# Designing a minibinder for Sb8 from Vibrionaceae

Target sequence: MLLSLEEIKKQCKVDEDDTSQDDELNAYGLAASARLETELQRHVYATRAEIPESDLDAIALDEQRHGGEDLKLAIKLMVAHFYRNREQTSELTLKEIPEGFHALTGVYRLVPYGGNL

Starting binder: SPRPLSPTQRAAFRAIVRMMRDAVRAVRRRYGDGRSPEARAEIRRIVDQYREIIEGLAGPAGRRRFEPVAREILQ

A model of the two together, with the target as the first chain:
């Protein structure tokens, strides 16, 4: 998981001492990270060392400008979106993409939007 | 060609399926038995929503992995 629980709680404005939602918050972090990977068509790891040698398209955050803070922000936006919508339904409303997500992720996609070079 | 699921996608799959099962359980408790048309319709809607969520998180490979779970819940 690319975000710590502390980062997730800060993004969702949940007190660090409140552990009652830890399992749900971790689930949102995993879902957001997985959603990013599907959007990029690339696997994303925290460090280069974690990338399997067979995965030639994967990226590592520690190799990106400013530690991949733009990708981490995209994950944070998605986590906050999941958290904000948690009480309106008994299921996650994960179909919608929060505003700004495409702007943060577009340059990392394996196949760029629009197909232009 | 479909990419295999990453460790993150596999963990996300497990977490999301658990959340779906919890939502289905809540519906069954609310209706008292699973036979009412309202309960069956709501459970099917939940499964359909989570199928789409899983495809968004893990692509066609995730969707294929999801179908046995959906069948189990809807039987």
């Amino acid at each position: 998981m690319l975000l710590s629980l502390e980062e997730i709680k800060k993004q969702c404005k949940v007190d660090e001492d409140d552990t009652s939602q830890d399992d749900e918050l971790n689930a949102y972090g995993l879902a957001a990270s997985a959603r990013l990977e599907t959007e990029l068509q690339r696997h994303v790891y925290a460090t280069r060392a974690e990338i399997p040698e067979s995965d030639l398209d994967a990226i590592a955050l520690d190799e990106q400008r400013h530690g991949g803070e733009d990708l981490k922000l995209a994950i944070k936006l998605m986590v906050a979106h999941f958290y904000r919508n948690r009480e309106q339904t008994s299921e996650l409303t994960l179909k919608e993409i929060p505003e700004g997500f495409h702007a943060l992720t577009g340059v990392y996609r394996l196949v760029p939007y629009g197909g232009n070079l | 060609s479909p990419r295999p699921l990453s460790p993150t996608q596999r963990a996300a799959f497990r977490a999301i399926v658990r959340m779906m099962r919890d939502a289905v359980r809540a519906v069954r408790r609310r209706y008292g038995d699973g036979r009412s048309p309202e309960a069956r319709a709501e459970i099917r809607r939940i499964v359909d929503q989570y199928r789409e969520i899983i495809e968004g998180l893990a692509g066609p490979a995730g969707r294929r992995r999801f179908e046995p779970v959906a069948r189990e819940i809807l039987q």

All structures and binding effects here are computed, not measured, and may be mistaken.

## The N-terminal loop and helix 2

Problem: Is predicted binding better after p.Arg3Gln + p.Arg45Tyr + p.Gln49His in the binder? Arg3 forms salt bridges with target Asp55 and Asp57, while binder Arg45 and Gln49 graze target Glu91.

Solution: No, it is far worse, so the starting binder remains the working design. No reliable pose emerges. Losing the salt bridges may contribute.

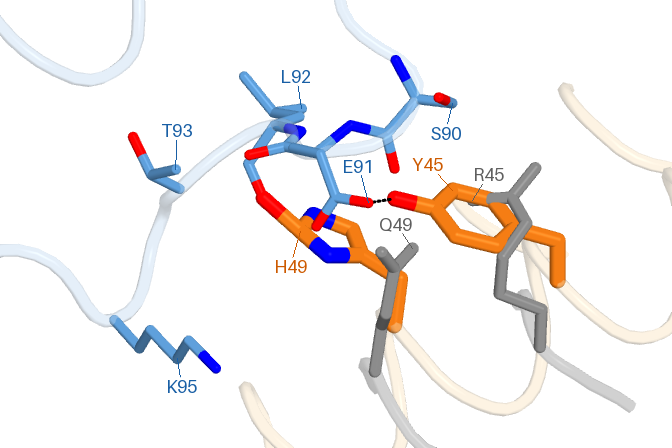
Replacements p.Arg45Tyr + p.Gln49His near target Glu91 and Leu92, with old side chains gray, new ones orange and target residues blue. Here and below, any dashes link polar atoms that lie close in one sampled model; the text goes by what most predictions agree on, which may be fewer bonds.

Problem: What does p.Glu52Asp + p.Gly56Glu + p.Leu57Ile do to affinity? Glu52 pairs with target Lys95, Gly56 skims target Arg35 and Thr38, and Leu57 rests on target Ala31 and Ala34, its backbone hydrogen-bonded to Thr38.

Solution: It raises predicted affinity and becomes the working design. Asp52 loses its salt bridge, and Ile57 retains target Ala34 and Thr38. Glu56 pairs with positively charged target Arg35, a plausible but unisolated source of the gain.

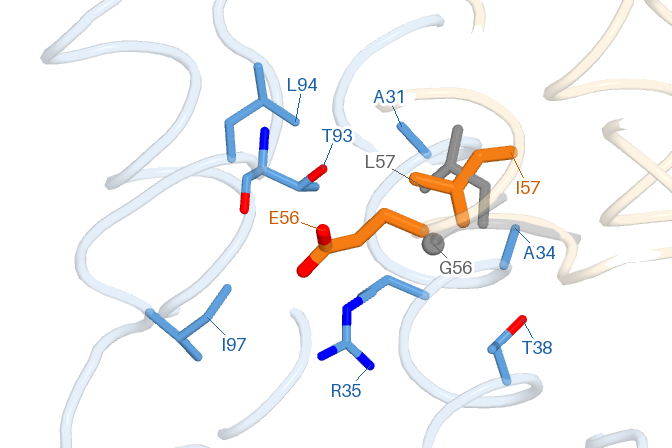
Replacements p.Gly56Glu + p.Leu57Ile near target Ala34, Arg35 and Thr38.

## Helix 1 and the middle of helix 2

Problem: Could p.Thr8Tyr + p.Ala12Ile + p.Tyr50Val weaken the interaction? Thr8 lies against target Ser33 and Ala34, Ala12 meets target Leu30, and Tyr50 brushes target Ser90.

Solution: Yes, severe weakening is predicted, with no dependable pose. Larger side chains at 8 and 12 may not fit against the target helix.

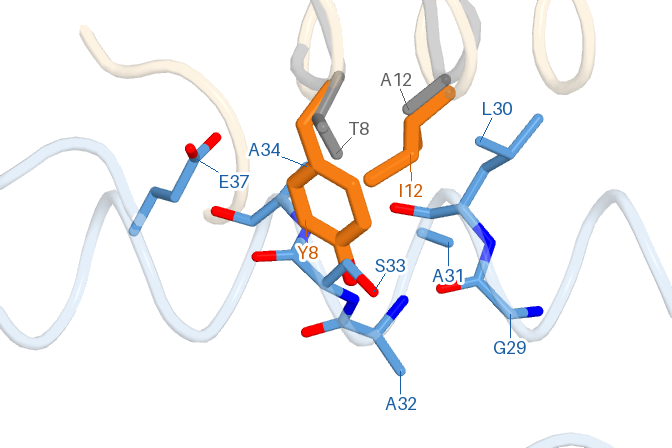
Replacements p.Thr8Tyr + p.Ala12Ile, overlaid on the earlier pose, near target Leu30, Ser33 and Ala34.

Problem: Is binding better after p.Arg14Glu, or not? Arg14, in helix 1, has no lasting target contact.

Solution: It is predicted to be worse. Glu14 also lacks a partner, while binder Met19 and Ile53 leave target Leu92, and Ile53 meets target Glu91. The charge reversal may act indirectly.

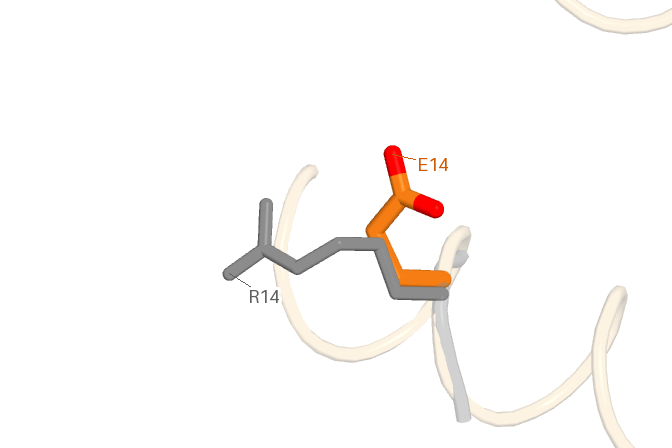
Replacement p.Arg14Glu, with no target residue close enough to draw.

Problem: What does p.Leu5Gln + p.Gln49His + p.Tyr50Glu do to affinity? Loop residue Leu5 grazes target His43, Gln49 skims target Thr89 through Glu91, and Tyr50 brushes target Ser90.

Solution: It lowers predicted affinity. His49 hydrogen-bonds to target Tyr28 and the Asn85 backbone, but the binder shifts and its loop loses contacts with target His43. Those losses may outweigh the new bonds.

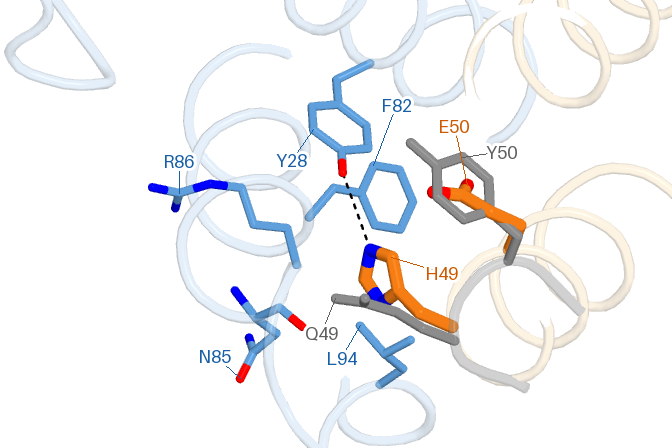
Replacements p.Gln49His + p.Tyr50Glu near target Tyr28 and Asn85, with the old binder overlaid on the new pose.

Problem: Could p.Ile16Val + p.Ile53Phe + p.Arg64Gln weaken the interaction? Both isoleucines touch target Leu92, while Arg64, in helix 3, has no stable target partner.

Solution: Unlikely; it is predicted to strengthen it, and becomes the working design. Val16 grazes target Ala31, Gln64 stays free, and Phe53 settles against target Phe82 and Leu94. Its ring probably suits this hydrophobic patch, though its contribution is not isolated.

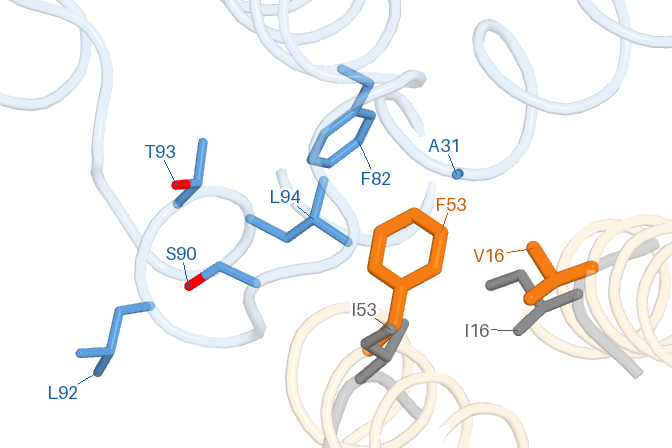
Replacements p.Ile16Val + p.Ile53Phe near target Ala31, Phe82 and Leu94.

Problem: Is binding better after p.Ser6Gln + p.Ala15Leu + p.Met19Tyr? Ser6 hydrogen-bonds to target Glu37 and touches His43. Binder Ala15 and Met19 meet target Ala27, with Met19 also reaching target Tyr28.

Solution: No, the prediction is much worse, and no convincing pose is found. All three side chains grow, suggesting crowding.

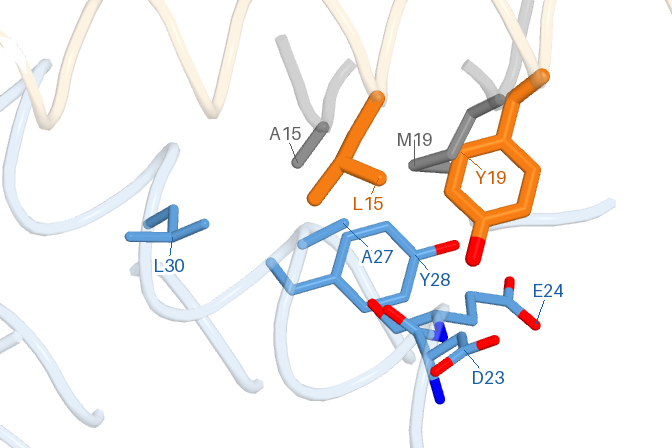
Replacements p.Ala15Leu + p.Met19Tyr near target Ala27 and Tyr28.

## Around target Arg35 and Tyr45

Problem: What does p.Ile57Tyr do to affinity? Ile57, in helix 2, touches target Ala31 and makes a backbone hydrogen bond to Thr38.

Solution: It sharply lowers predicted affinity. Tyr57 keeps those contacts and adds target Ala34 and Arg35, but binder Glu56 loses target Lys95. The ring may be too bulky here, despite touching more.

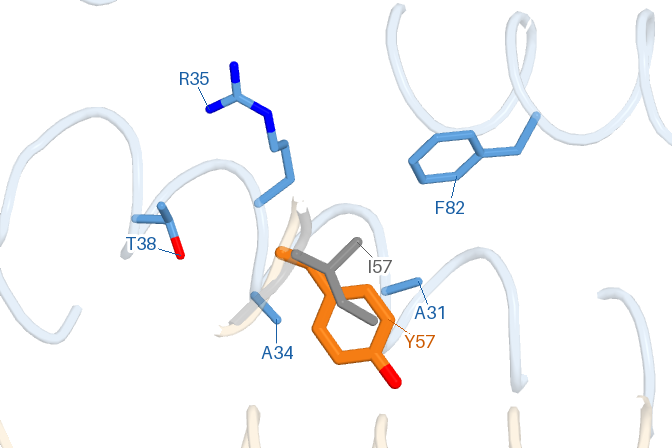
Replacement p.Ile57Tyr near target Ala31, Ala34 and Arg35.

Problem: Could p.Arg3Lys + p.Gln49Phe + p.Glu56Asp weaken the interaction? Arg3 touches target Gln41, Gln49 skims target Thr89 and Ser90, and Glu56 pairs with target Arg35 while touching Lys95.

Solution: Yes, weakening is expected. Phe49 gains packing along target Thr89 through Glu91 and Leu94, but binder Phe53 loses that leucine, and Lys3 and Asp56 make only glancing contacts. Aspartate may be too short for the salt bridge.

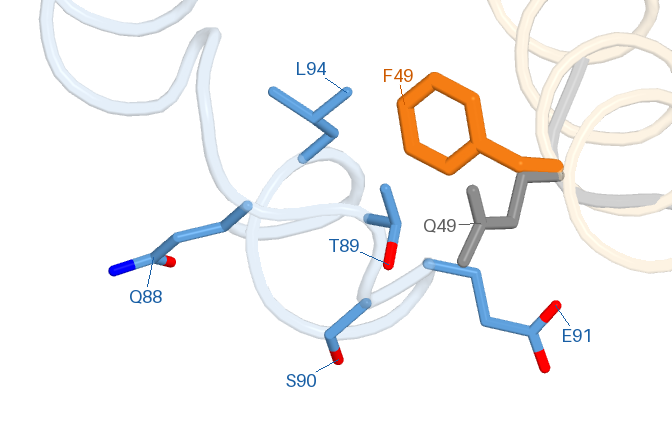
Replacement p.Gln49Phe near target Thr89, Glu91 and Leu94.

Problem: Is binding better after p.Ser6Val + p.Phe53Trp + p.Glu56Ile? Ser6 contacts target Glu37 and His43, Phe53 meets target Phe82 and Leu94, and Glu56 engages target Arg35 and Lys95.

Solution: No, it is predicted to be far worse. Trp53 adds target Tyr28 and Ala31, but Val6 loses the hydrogen bond and Ile56 the salt bridge. Extra packing apparently fails to compensate.

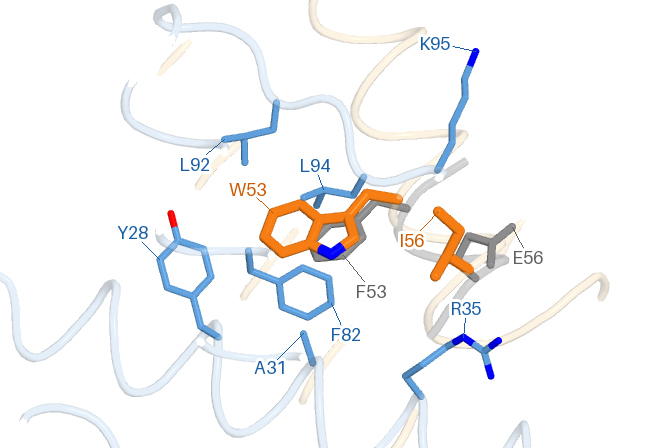
Replacements p.Phe53Trp + p.Glu56Ile near target Tyr28, Arg35 and Phe82.

Problem: What does p.Pro7Ile do to affinity? Pro7 begins helix 1 and lightly touches target Tyr45.

Solution: It lowers computed affinity. Ile7 holds no persistent contact. Proline's rigid ring may help shape the start of the helix.

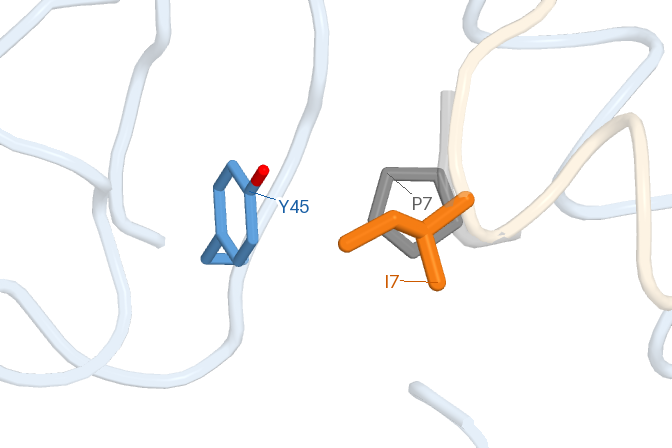
Replacement p.Pro7Ile near target Tyr45.

Problem: Could p.Glu56Arg weaken the interaction? Glu56 forms a salt bridge with target Arg35 and leans on Lys95.

Solution: Yes, drastic weakening is predicted, without a trustworthy pose. The likely cause is exchanging attraction for repulsion beside two positive target residues.

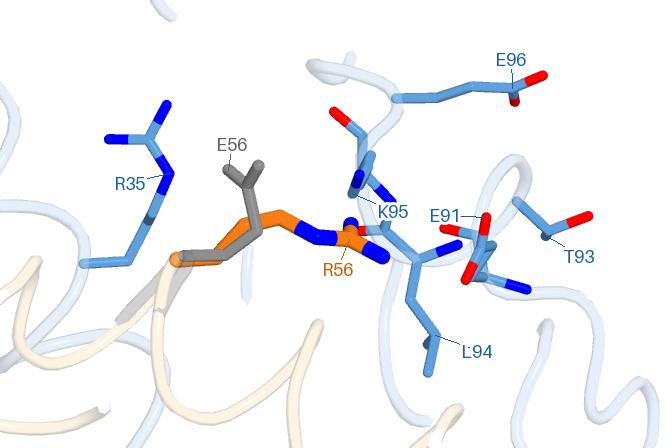
Replacement p.Glu56Arg, overlaid on the earlier pose, near target Arg35 and Lys95.

## The edges of the interface

Problem: Is binding better after p.Ala58Ile, or not? Ala58, in helix 2, just reaches target Thr38.

Solution: Better, yes, by prediction, and this variant becomes the working design. Ile58 only grazes target Ala34 and Thr38. However, binder Pro7 now rests on target Tyr45, and Ile57 gains a backbone-to-backbone hydrogen bond with target Arg35, while binder Gln9 loses its contacts. The larger side chain may subtly reseat the binder.

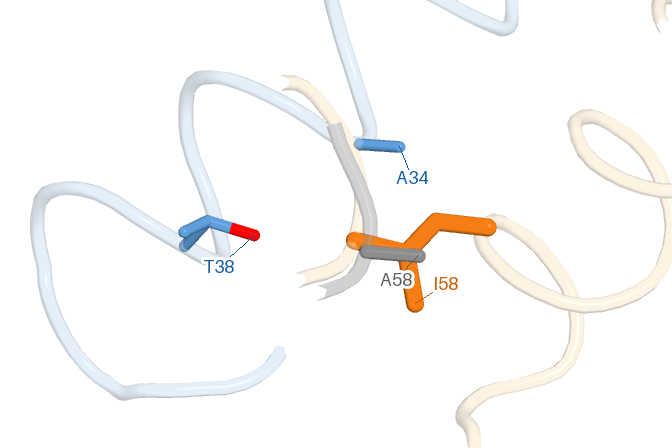
Replacement p.Ala58Ile near target Ala34 and Thr38.

Problem: What does p.Gln49Asp do to affinity? Gln49 brushes target Thr89 and Leu94.

Solution: It leaves predicted affinity about unchanged and is not kept. Asp49 merely skims target Thr89, suggesting that neither side chain contributes much.

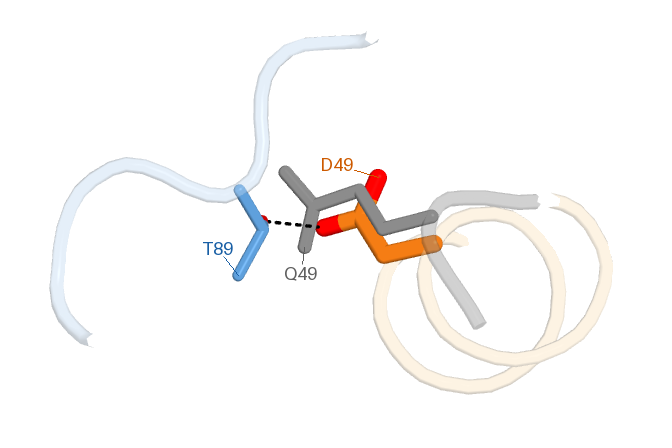
Replacement p.Gln49Asp near target Thr89.

Problem: Could p.Ala11Gln weaken the interaction? Ala11, in helix 1, sits against target Leu30.

Solution: Unlikely; modelled binding stays similar, and the working design stands. Gln11 keeps that contact, so there seems to be room, although binder Arg3 loses its hydrogen bond to target Gln41.

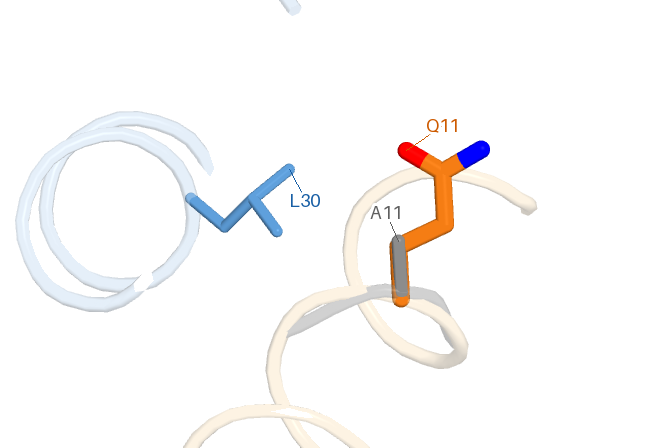
Replacement p.Ala11Gln near target Leu30.

## Helix 2 against target Arg35 and Leu94

Problem: Is binding better after p.Arg10Glu + p.Phe53Ile + p.Glu56Gly? Arg10, in helix 1, lacks a regular target partner. Phe53 touches target Tyr28, Ala31, Phe82 and Leu94, while binder Glu56 engages target Arg35, Leu94 and Lys95.

Solution: No, computed binding is far worse. Glu10 stays free, and Ile53 and Gly56 scarcely reach the target. Losing both ring packing and the salt bridge probably explains the drop.

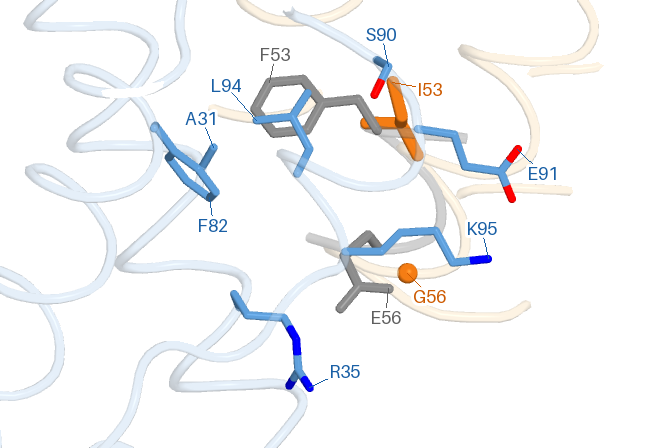
Replacements p.Phe53Ile + p.Glu56Gly near target Arg35, Phe82 and Leu94.

Problem: What does p.Arg3Tyr + p.Ala15Arg + p.Glu56Lys do to affinity? Arg3 bonds to the target's Gln41 backbone and touches His43. Binder Ala15 meets target Ala27, and Glu56 pairs with target Arg35.

Solution: It greatly lowers predicted affinity. Tyr3 disengages, Arg15 retains target Ala27, and Lys56 lies against target Thr93 instead. Repulsion from target Arg35 plausibly contributes.

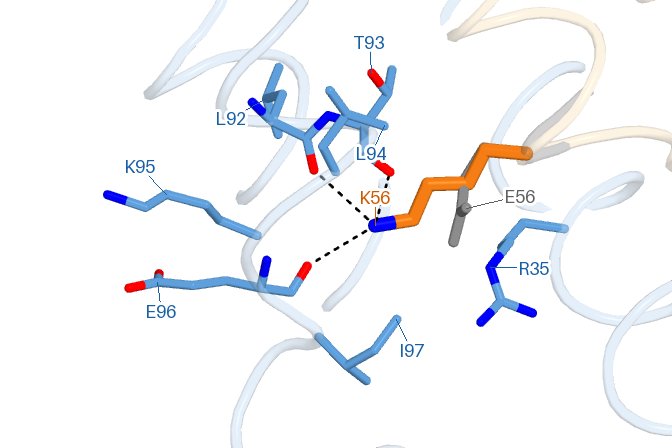
Replacement p.Glu56Lys near target Arg35, Thr93 and Lys95.

Problem: Could p.Arg3Ile + p.Glu56Gln + p.Ile57Phe weaken the interaction? Arg3 and Glu56 start with the same partners as above. Ile57 touches target Ala31, Arg35 and Phe82, with backbone bonds to Arg35 and Thr38.

Solution: Yes, a large loss is predicted. Ile3 keeps only target His43, Gln56 trades the salt bridge for a bond to the target's Leu94 backbone, and Phe57 loses target Phe82 and the Arg35 backbone bond. Lost charge and added bulk may both matter.

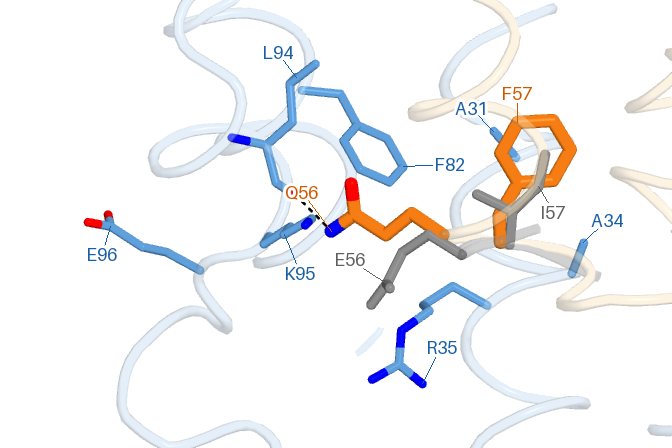
Replacements p.Glu56Gln + p.Ile57Phe near target Arg35, Phe82 and Leu94.

## The whole interface

The best design carries p.Ile16Val + p.Glu52Asp + p.Ile53Phe + p.Gly56Glu + p.Leu57Ile + p.Ala58Ile + p.Arg64Gln and is predicted to bind far better than the start.

Final sequence: SPRPLSPTQRAAFRAVVRMMRDAVRAVRRRYGDGRSPEARAEIRRIVDQYRDFIEEIIGPAGRQRFEPVAREILQ

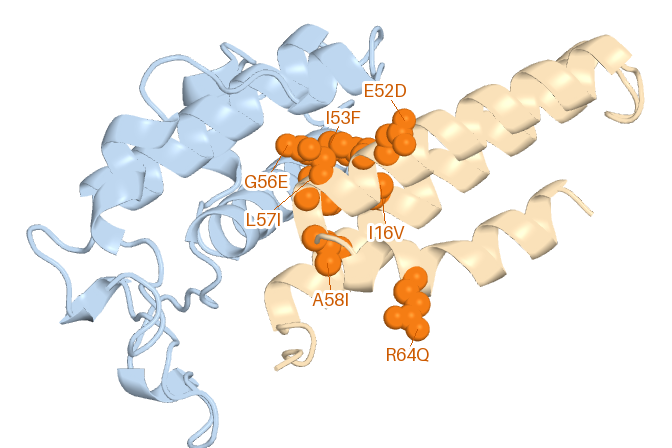
The final complex, with the target pale blue, the binder pale orange and changed side chains as orange spheres.

The predictions favor an interface built on binder positions 53, 56 and 57. Glutamate at 56 has the charge and reach for target Arg35. Every variant replacing it fares worse, although only arginine is tested alone. Phenylalanine at 53 suits the hydrophobic patch around target Phe82 and Leu94. Isoleucine fits at 57, where aromatic rings appear unwelcome, and also helps at 58, perhaps indirectly.

Elsewhere on the binder, the predictions favor keeping Pro7 and Arg14. Combined replacements suggest, less firmly, keeping the hydrogen bonds of Arg3 and Ser6 and small side chains at 8, 12 and 15. Above all, they argue against positive charge at 56, and against added bulk that gains contacts while disturbing existing ones.